Scientist: Let's set out the two sequences first. The target is the PqqA binding protein from Alphaproteobacteria, possibly one domain of it, and the binder is an antibody Fv.
Target sequence: MTDILKINESIVPKFPKHVRFRFNKPRKEWVILAPERLVKMDPIAVEILQLVDGERTVKNIASELSEKFNAPLETILADVIEMLQDLSDKGFIEENG
Starting heavy-chain and light-chain variable domains: VH: EVQLEQSGAELMKPGASVKISCKATGYFFNIFLFEWIKQRPGHSLEWIGEIDYSLGTTYYNEKVKGKVTFTADASSNTAYMQLSSLTSEDSAVYYCARWFLGNAYWGQGTTLTVSS VL: DIELTQSPATLSVTPGDSVSLSCRASQSVINTIHWYQQKSHESPRLLIKYATSRASGIPSRFSGSGSGTDFTLSINSVETEDFGVYFCQQLLDLPYTFGGGTKLDIK

Predicted complex (target, then binder):
Amino acid sequence: MTDILKINESIVPKFPKHVRFRFNKPRKEWVILAPERLVKMDPIAVEILQLVDGERTVKNIASELSEKFNAPLETILADVIEMLQDLSDKGFIEENG
Amino acid sequence: EVQLEQSGAELMKPGASVKISCKATGYFFNIFLFEWIKQRPGHSLEWIGEIDYSLGTTYYNEKVKGKVTFTADASSNTAYMQLSSLTSEDSAVYYCARWFLGNAYWGQGTTLTVSS
Amino acid sequence: DIELTQSPATLSVTPGDSVSLSCRASQSVINTIHWYQQKSHESPRLLIKYATSRASGIPSRFSGSGSGTDFTLSINSVETEDFGVYFCQQLLDLPYTFGGGTKLDIK
Repeated sequence: MTDILKINESIVPKFPKHVRFRFNKPRKEWVILAPERLVKMDPIAVEILQLVDGERTVKNIASELSEKFNAPLETILADVIEMLQDLSDKGFIEENG
Repeated sequence: EVQLEQSGAELMKPGASVKISCKATGYFFNIFLFEWIKQRPGHSLEWIGEIDYSLGTTYYNEKVKGKVTFTADASSNTAYMQLSSLTSEDSAVYYCARWFLGNAYWGQGTTLTVSS
Repeated sequence: DIELTQSPATLSVTPGDSVSLSCRASQSVINTIHWYQQKSHESPRLLIKYATSRASGIPSRFSGSGSGTDFTLSINSVETEDFGVYFCQQLLDLPYTFGGGTKLDIK
């Protein structure tokens, strides 16, 4: 059973072993790679995913981005949760623990 | 909420130049990637190119090289597309679009009419 | 450039019918196909991303399938609001080309 229940601020997200978040040098873009799947990441999504390290909570990620971009924490937190929930539903993100 | 607002319709004469704007609202003002798409009446969508302010790069479809120039103003979070040496083939609706967290957002379109 | 061929060019149906729209790429694009809906006098709206994933807010009657060169957009039980033109776009290689579109008309 995948752990796709509900992403919340206390979750510590990580990439599963079969999923890679990489910069594709020939195409000059960040991608998520999995067996038979490739997903390109827009610049804002890249900012979030670069903080996914299996150690930061979702709240930690949102707080760092709020400070970096001088933006409301509540707005960023909602957006981070929504994006990570979508990726988790697709098997690209899981909970550490 | 992410919104893209484009400048208004333009009526131009052949040989002139025009600059179309696309202003984004929302947070992350200094990290943006804008795409530009052309649609002539009764035709499909044509990808013109993109400007990525965060990487400092631009890409143009070879079919529009020399016709189109992209610029951007980070302080106003606005992307621009300039078309030069206008001909009747440039008459179209021009869209800007942006990707934000895996979703696509499109401007309302700017209608350009080139007639003598 | 990667060419995308959409078929049929026009599809006339009655509300309640189920339909499939085809997009074929001139070379493999893996899963990098997006589908858009464009109604008259409106901007395109993203329906399906990466061949199979519905975009936010898109009804479940829309689904996508395929990989490589052959892709399908399916609409189960077409509603009157679904009439319009549907485009596919590949995002594997620059320029990110669009297909010619399929017009979904009321019969």

Colleague: Residues are counted straight along each chain as shown, not in an antibody numbering scheme. Structures and verdicts here are all computed: predicted interface scores decide what counts as better or worse, and no affinity has been measured.

Scientist: What does the site on the target look like?

Colleague: It is mixed. Strand residues Lys28, Glu29 and Arg37 to Met41 lie beside helices that offer oily side chains such as Ile44, Ile48, Phe69, Ile76, Met83 and Leu87. Charges sit among them: Asp42, Asp79 and Asp86 are acidic, while Arg27, Lys40 and Lys90 are basic. In the starting model, the heavy chain covers mostly the helices and the light chain mostly the strands.

Scientist: Then take the start as the current lead. What does heavy-chain p.Thr57Ile/p.Phe100Tyr do, in CDR-H2 and CDR-H3?

Colleague: This mutant is superior by the score and becomes the current lead. Thr57 had no steady partner, whereas Ile57 packs against target Lys28. Phe100 lay on target Ile44; Tyr100 stays there and adds a hydrogen bond to target Asp79. The new hydroxyl probably suits that acidic neighbour, but the two mutations came together, so neither can claim the gain.

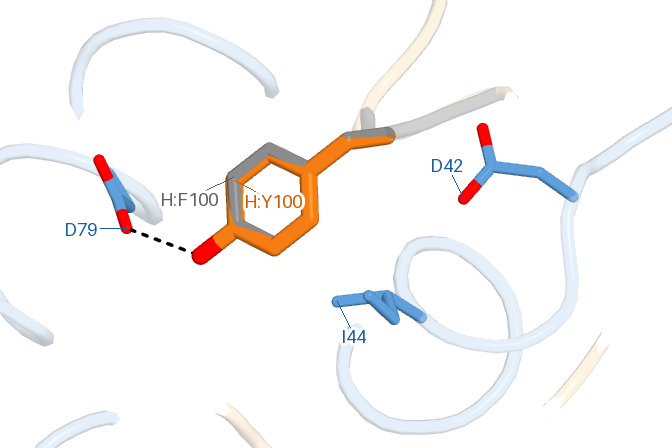
Close-up of heavy-chain p.Phe100Tyr, with the old side chain gray, the new one orange, and target Asp42, Ile44 and Asp79 blue. In every panel, a dashed line is a polar contact in that particular model; only those that persist from model to model count as bonds in the text.

Scientist: Next, heavy-chain p.Tyr100Asn/light-chain p.Tyr50Gly, in CDR-H3 and CDR-L2?

Colleague: It is predicted to bind far worse, so the current lead stays. Tyr100 had its contacts with target Ile44 and Asp79; light-chain Tyr50 packed on target Val39 and hydrogen-bonded to the backbone of target Lys40. The model can't place either replacement reliably. Removing two large aromatic side chains at once is a likely cause, though the shares can't be separated.

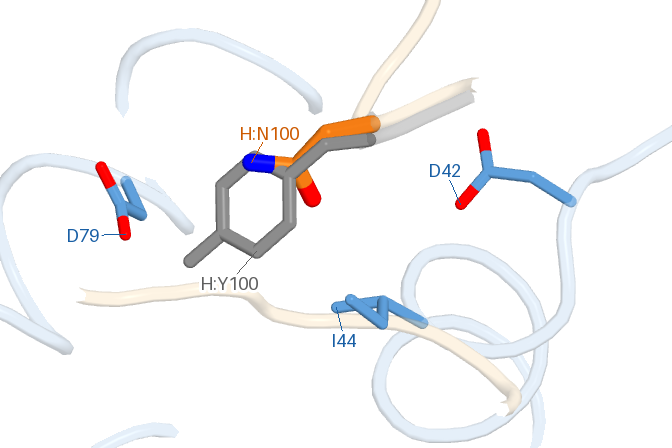
Close-up of heavy-chain p.Tyr100Asn, laid onto the earlier design's pose, with target Asp42, Ile44 and Asp79.

Scientist: And heavy-chain p.Phe29Tyr/light-chain p.Leu94Asp, in CDR-H1 and CDR-L3?

Colleague: Inferior by the score, and not carried forward. Phe29 packs on target Ile44, Phe69 and Ile76; Tyr29 keeps the first two and loses Ile76. Light-chain Leu94 had no steady contact, and Asp94 only grazes target Arg27 despite the opposite charge. A polar hydroxyl among oily side chains may be part of the problem, but the pair can't be untangled.

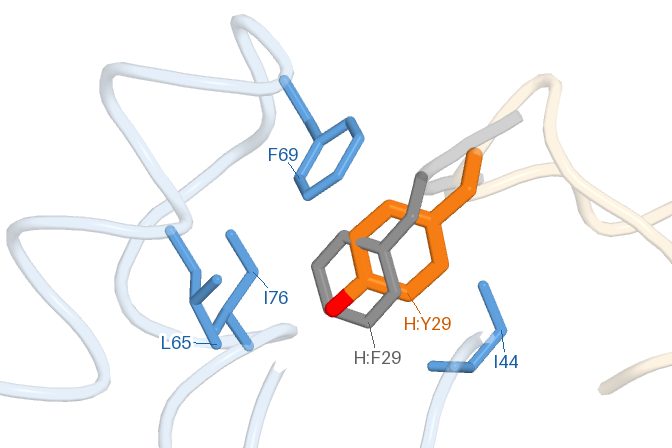
Close-up of heavy-chain p.Phe29Tyr, with target Ile44, Leu65, Phe69 and Ile76.

Scientist: What about heavy-chain p.Ser54Gly/light-chain p.Tyr96Leu, in CDR-H2 and CDR-L3?

Colleague: The mutant is predicted to bind worse, and the current lead holds. Ser54 made only a glancing contact with target Pro43, which Gly54 gives up. Light-chain Tyr96 hydrogen-bonded to target Lys40; Leu96 finds no steady partner. Heavy-chain Ile57 also lets go of target Lys28. Leucine has no polar group to offer a lysine, which may account for some of the drop.

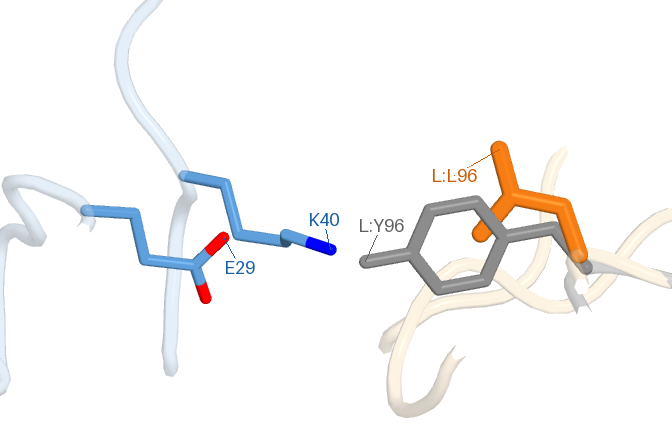
Close-up of light-chain p.Tyr96Leu, with target Glu29 and Lys40.

Scientist: Now a single mutation, heavy-chain p.Gly102Leu, in CDR-H3?

Colleague: By the score it is far superior, and it is the new current lead. The backbone hydrogen bond from position 102 to target Asp42 survives. Glycine had no side chain to add, while Leu102 packs on target Met41, Met83 and Leu87, and heavy-chain Phe28 now reaches target Pro72. With nothing else changed, the gain belongs to this mutation, plausibly because an oily side chain meets an oily patch.

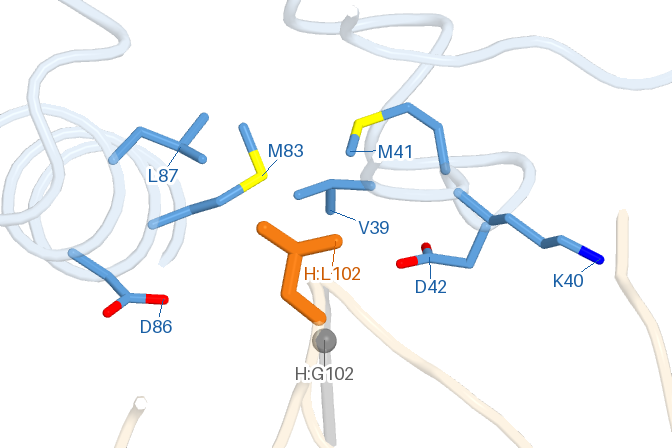
Close-up of heavy-chain p.Gly102Leu, with target Val39, Lys40, Met41, Asp42, Met83, Asp86 and Leu87.

Scientist: On that lead, heavy-chain p.Phe29Tyr/light-chain p.Lys49His/light-chain p.Tyr50Trp?

Colleague: Far worse binding is predicted, so none of the three is kept. Tyr29 holds its oily contacts this time and adds a hydrogen bond to target Asp79. On the light chain, framework Lys49 had a salt bridge with target Asp86, though it sat near the like-charged Lys90; His49 hydrogen-bonds to Lys90 instead. Trp50 packs on target Val39 and Lys40 but loses Leu38 and the hydrogen bond to the Lys40 backbone. Heavy-chain Ser54, Ile57 and Leu101 each lose a contact too. The lost polar links on the light chain may matter most, but that is a guess.

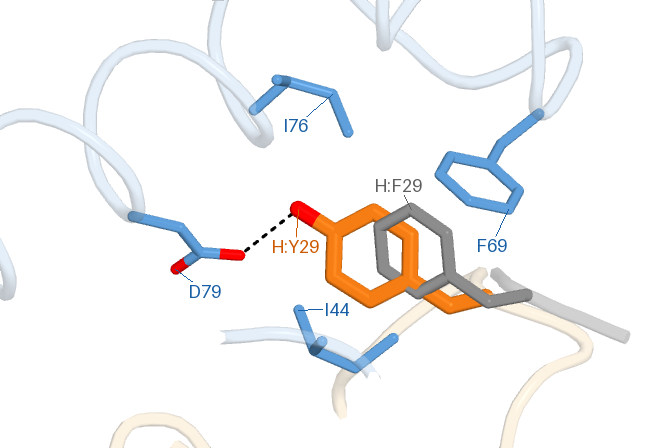
Close-up of heavy-chain p.Phe29Tyr, with target Ile44, Phe69, Ile76 and Asp79.

Scientist: Light-chain p.Ser56Gly, in CDR-L2?

Colleague: About level with the current lead, which stays as it is. Ser56 only skims target Glu82, and Gly56 has no steady contact at all. So little was there to lose that an even result is unsurprising.

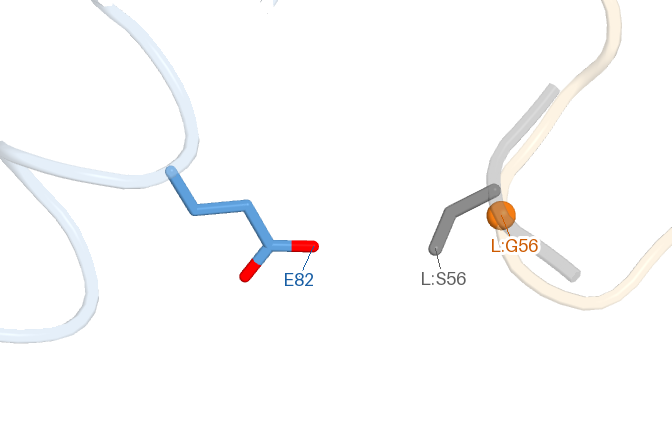
Close-up of light-chain p.Ser56Gly, with target Glu82.

Scientist: Heavy-chain p.Tyr100Arg, which would set a positive charge near target Asp79?

Colleague: It is far inferior by the score and is dropped. Arg100 does form a salt bridge with target Asp79 and still packs on Ile44. Elsewhere, though, heavy-chain Phe28 loses target Ala71 and Pro72, and Ile31 loses Glu47. The new charge pairing evidently doesn't make up for the aromatic ring, at least in the model.

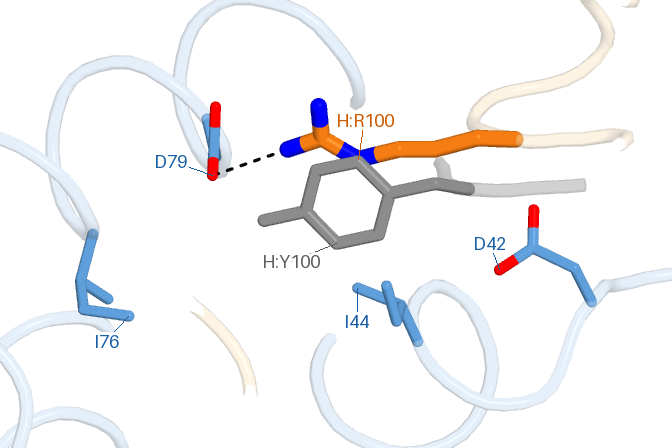
Close-up of heavy-chain p.Tyr100Arg, with target Asp42, Ile44, Ile76 and Asp79.

Scientist: Light-chain p.Asn31Leu, in CDR-L1?

Colleague: This mutant is predicted to bind far worse, and the current lead remains. The Asn31 side chain hydrogen-bonds to the backbone of target Leu38 and packs on Arg37. Leu31 keeps only the packing, and light-chain Tyr50 loses its own contact with Leu38. Leucine can't make a side-chain hydrogen bond, which probably explains much of the fall.

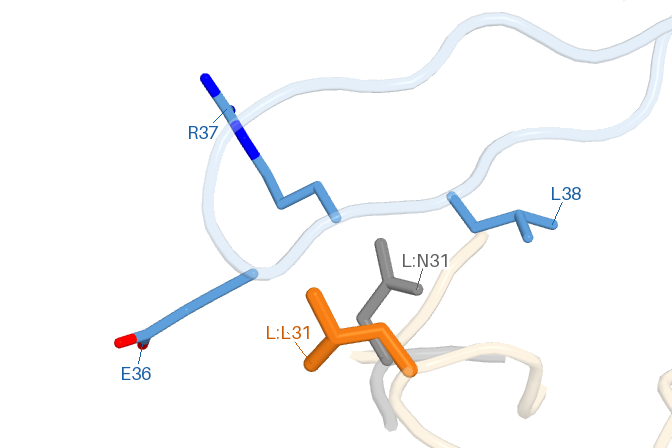
Close-up of light-chain p.Asn31Leu, with target Glu36, Arg37 and Leu38.

Scientist: Two conservative swaps in CDR-H3, then: heavy-chain p.Leu101Ile/p.Leu102Met?

Colleague: Inferior by the score, so both leucines stay. Leu101 packs on target Ile44, Ala45, Ile48, Asp79 and Met83; Ile101 misses only Ala45. Met102 repeats every contact of Leu102. Both backbone hydrogen bonds to target Asp42 persist. Contacts this similar hardly explain the drop.

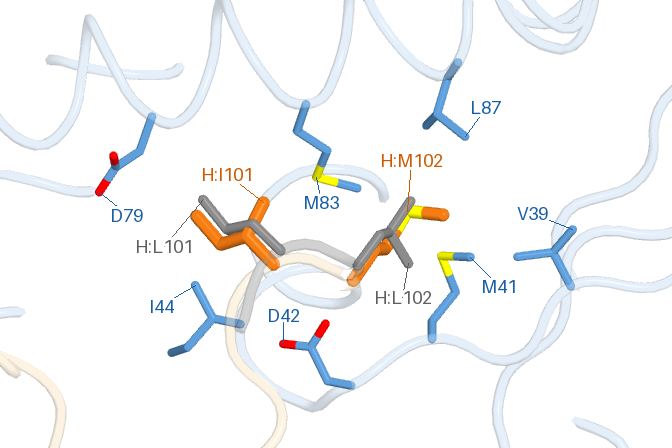
Close-up of heavy-chain p.Leu101Ile/p.Leu102Met, with target Val39, Met41, Asp42, Ile44, Asp79, Met83 and Leu87.

Scientist: Heavy-chain p.Phe29Ser/light-chain p.Tyr50Phe?

Colleague: Predicted binding is far worse, and the current lead is unchanged. Ser29 has no steady contact where Phe29 met target Ile44, Phe69 and Ile76. Heavy-chain Tyr27 picks up target Ala71, Pro72 and Thr75, while Phe28 drops the first two. Light-chain Phe50 keeps the ring and target Val39, but not Leu38 or the hydrogen bond to the Lys40 backbone. Serine is small and polar for an oily pocket, and phenylalanine lacks the hydroxyl; either loss could contribute.

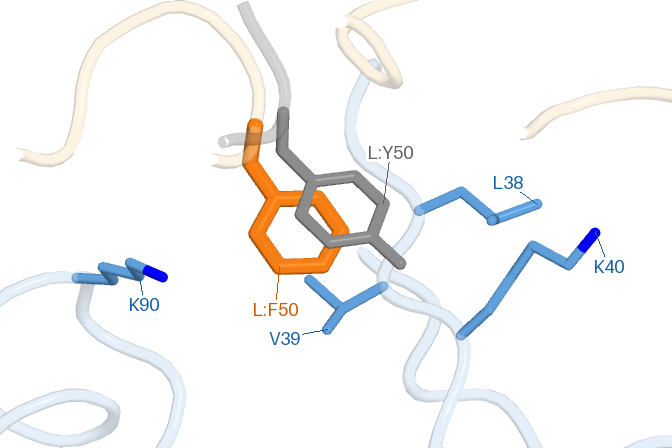
Close-up of light-chain p.Tyr50Phe, with target Leu38, Val39, Lys40 and Lys90.

Scientist: Heavy-chain p.Asp52His, in CDR-H2?

Colleague: No real change by the score, so it isn't adopted. Asp52 scarcely reaches target Pro43, and His52 doesn't steadily touch the target. Heavy-chain Ser54 also loses its contact with Pro43. This edge of the interface seems to carry little weight in the prediction.

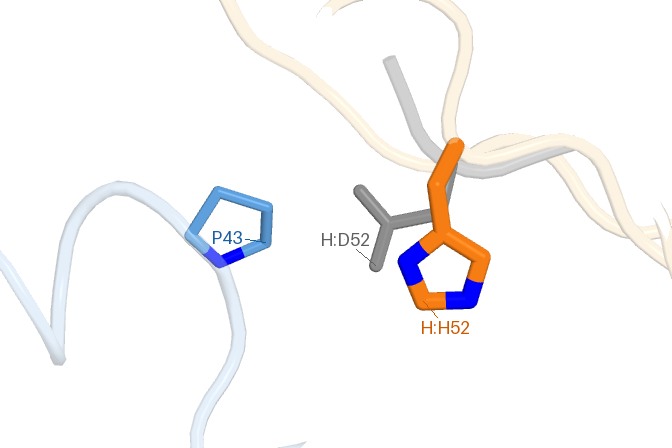
Close-up of heavy-chain p.Asp52His, with target Pro43.

Scientist: Light-chain p.Tyr50Ile by itself?

Colleague: It is far inferior by the score, and here the mutation stands alone. Ile50 packs on target Val39 and Lys90 but gives up Leu38 and the hydrogen bond to the Lys40 backbone. Light-chain Leu91 loses its backbone hydrogen bond to Lys40 as well. On the heavy chain, Leu102 gains target Ala45 and Leu101 loses Ile48. An oily side chain without a hydroxyl is probably a poor stand-in for tyrosine.

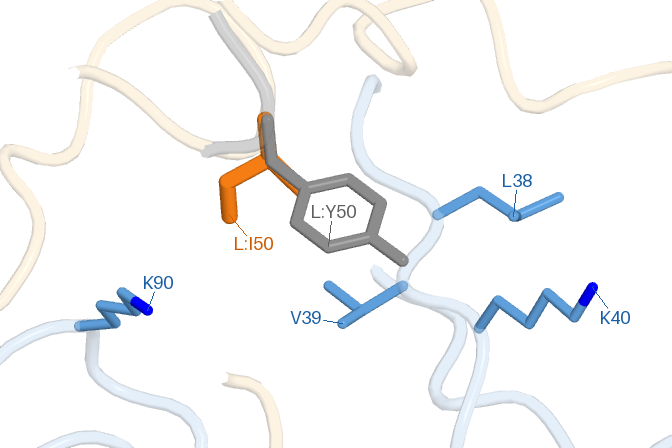
Close-up of light-chain p.Tyr50Ile, with target Leu38, Val39, Lys40 and Lys90.

Scientist: Heavy-chain p.Phe29Met/light-chain p.Tyr50Thr?

Colleague: Again the mutant is predicted to bind far worse than the current lead, which stays. Met29 holds target Ile44 and Phe69 but not Ile76. Thr50 has a hydroxyl, yet it keeps only Val39. Heavy-chain Leu102 gains Ala45, and Ser54 loses Pro43. Threonine is perhaps too small to replace tyrosine, though the methionine may share the blame.

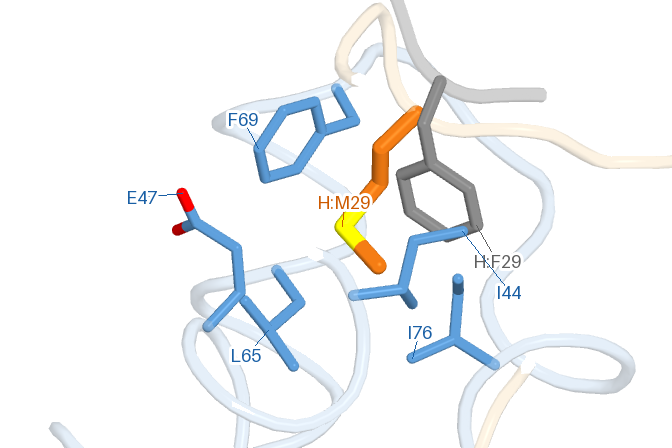
Close-up of heavy-chain p.Phe29Met, with target Ile44, Glu47, Leu65, Phe69 and Ile76.

Scientist: Heavy-chain p.Phe28Ile/p.Leu101Phe, in CDR-H1 and CDR-H3?

Colleague: Far inferior by the score, so neither is retained. Phe28 packs on target Ala71 and Pro72, and Ile28 has no steady contact. Phe101 keeps its backbone hydrogen bond to Asp42 and most of its packing but loses Ala45, which Leu102 picks up. Heavy-chain Tyr100 loses target Asp79 altogether. A bulkier residue at 101 may disturb its neighbours, but the pairing leaves that open.

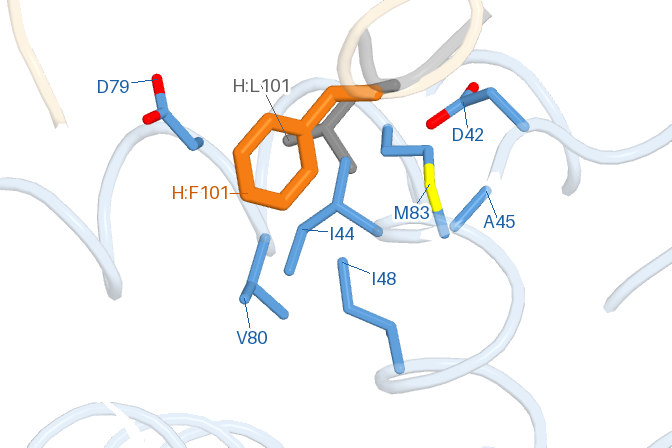
Close-up of heavy-chain p.Leu101Phe, with target Asp42, Ile44, Ala45, Ile48, Asp79, Val80 and Met83.

Scientist: Heavy-chain p.Phe28Tyr/p.Leu33His, both in CDR-H1?

Colleague: Worse binding is predicted, and the current lead stands. Tyr28 keeps target Ala71 and Pro72 and adds Thr75; His33 still packs on Pro43, as Leu33 did. Leu102 gains Ala45, while Ser54 loses Pro43 and Tyr100 no longer packs on Asp79. The contacts at the two mutated positions don't account for the result.

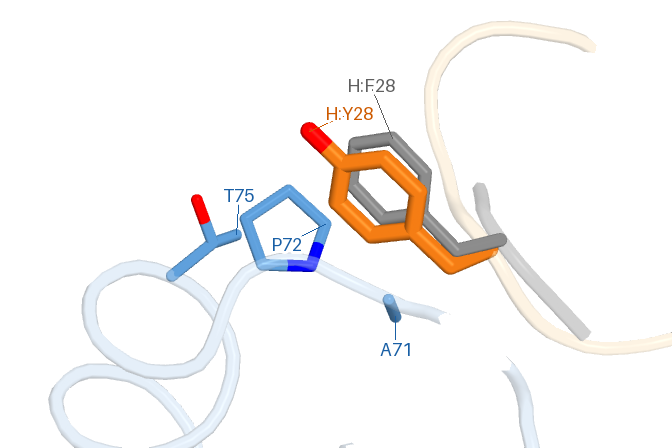
Close-up of heavy-chain p.Phe28Tyr, with target Ala71, Pro72 and Thr75.

Scientist: Heavy-chain p.Leu33Thr/light-chain p.Thr52Asp/light-chain p.Leu91Ile?

Colleague: This triple mutant is superior by the score and takes over as the current lead. Thr33 packs on target Pro43 just as Leu33 did, and light-chain position 52 has no steady contact before or after. Ile91 keeps the backbone hydrogen bond to target Lys40 and now packs on that residue too. Light-chain Leu92 adds a backbone hydrogen bond to Lys40, while heavy-chain Trp99 loses Asp42. The firmer hold on Lys40 may help, but no single mutation can be credited.

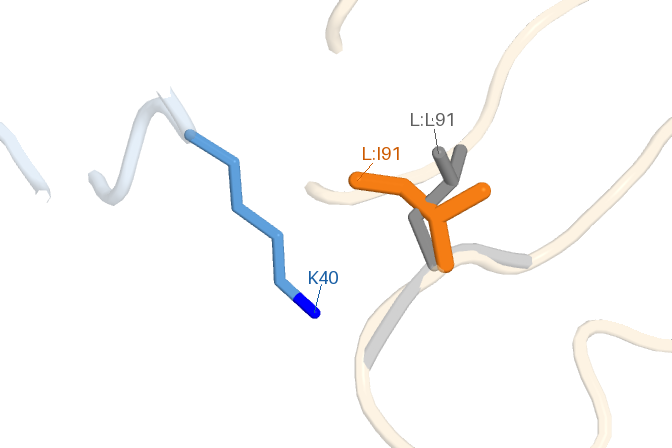
Close-up of light-chain p.Leu91Ile, with target Lys40.

Scientist: And heavy-chain p.Leu101Asp/light-chain p.Ile30Ala/light-chain p.Ile91Val on top of that?

Colleague: It is predicted to bind far worse and is set aside. Leu101 had its wide oily contacts, light-chain Ile30 packed on target Glu36, and Ile91 held Lys40. None of the replacements gets a dependable position in the model. A negative charge at 101, among oily side chains and close to target Asp79, is a plausible culprit, but three mutations changed together.

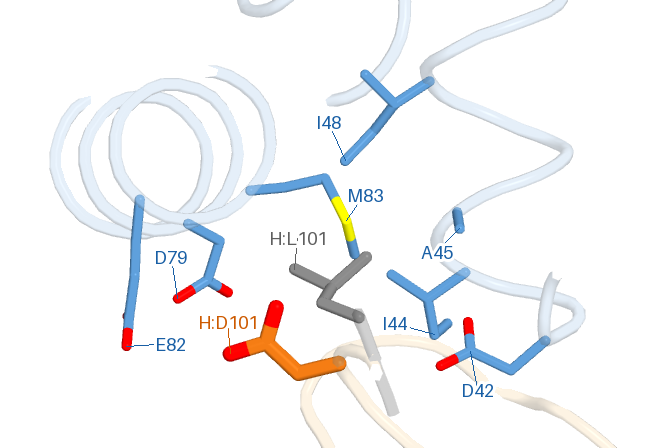
Close-up of heavy-chain p.Leu101Asp, with target Asp42, Ile44, Ala45, Ile48, Asp79, Glu82 and Met83.

Scientist: So which design finishes on top?

Colleague: The one with heavy-chain p.Leu33Thr/p.Thr57Ile/p.Phe100Tyr/p.Gly102Leu and light-chain p.Thr52Asp/p.Leu91Ile. It is far superior to the start by the score, and its interface is modelled with confidence.
Final heavy-chain and light-chain variable domains: VH: EVQLEQSGAELMKPGASVKISCKATGYFFNIFTFEWIKQRPGHSLEWIGEIDYSLGITYYNEKVKGKVTFTADASSNTAYMQLSSLTSEDSAVYYCARWYLLNAYWGQGTTLTVSS VL: DIELTQSPATLSVTPGDSVSLSCRASQSVINTIHWYQQKSHESPRLLIKYADSRASGIPSRFSGSGSGTDFTLSINSVETEDFGVYFCQQILDLPYTFGGGTKLDIK

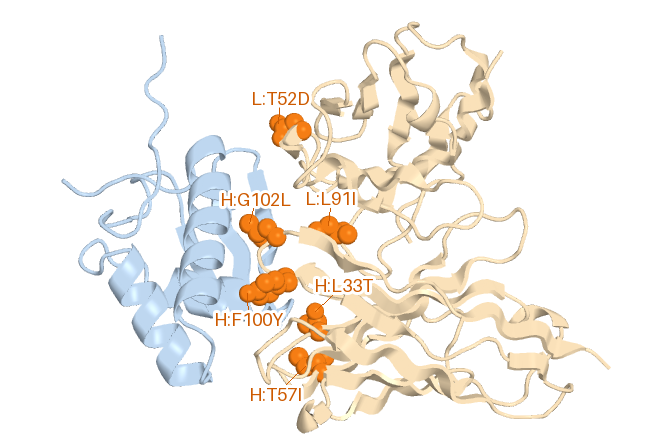
The whole final complex, with the target pale blue, the binder pale orange, and the side chains that differ from the start as orange spheres.

Scientist: What does this target want from a binder, then?

Colleague: The predictions favor oily side chains from the heavy chain against the target's helices. Leucine at 102 has the clearest support, since it brought a large gain alone. Leu101 beside it also looks worth keeping: isoleucine, phenylalanine and aspartate there all came with losses, though always alongside other mutations. Phe28 and Phe29 suit the oily surface around Ile44, Phe69 and Pro72, with the same caveat.

Scientist: And the polar positions?

Colleague: Heavy-chain position 100 favors tyrosine, which pairs a ring on Ile44 with a hydrogen bond to Asp79; arginine alone was far worse despite its salt bridge. Light-chain position 50 also favors tyrosine: all five replacements were in far inferior mutants, and isoleucine failed there unaided. Light-chain position 31 wants a side chain that can hydrogen-bond to the Leu38 backbone, as asparagine does. Tyr96 and Lys49 look useful for reaching Lys40 and Asp86, on thinner evidence.

Scientist: What should be avoided?

Colleague: Trading a hydrogen-bonding side chain for a purely oily one on the light chain, shrinking the large side chains at the center, or counting on a new charge to make up for lost packing. Light-chain position 56 and heavy-chain position 52 appear tolerant, so changes there are expected to matter little.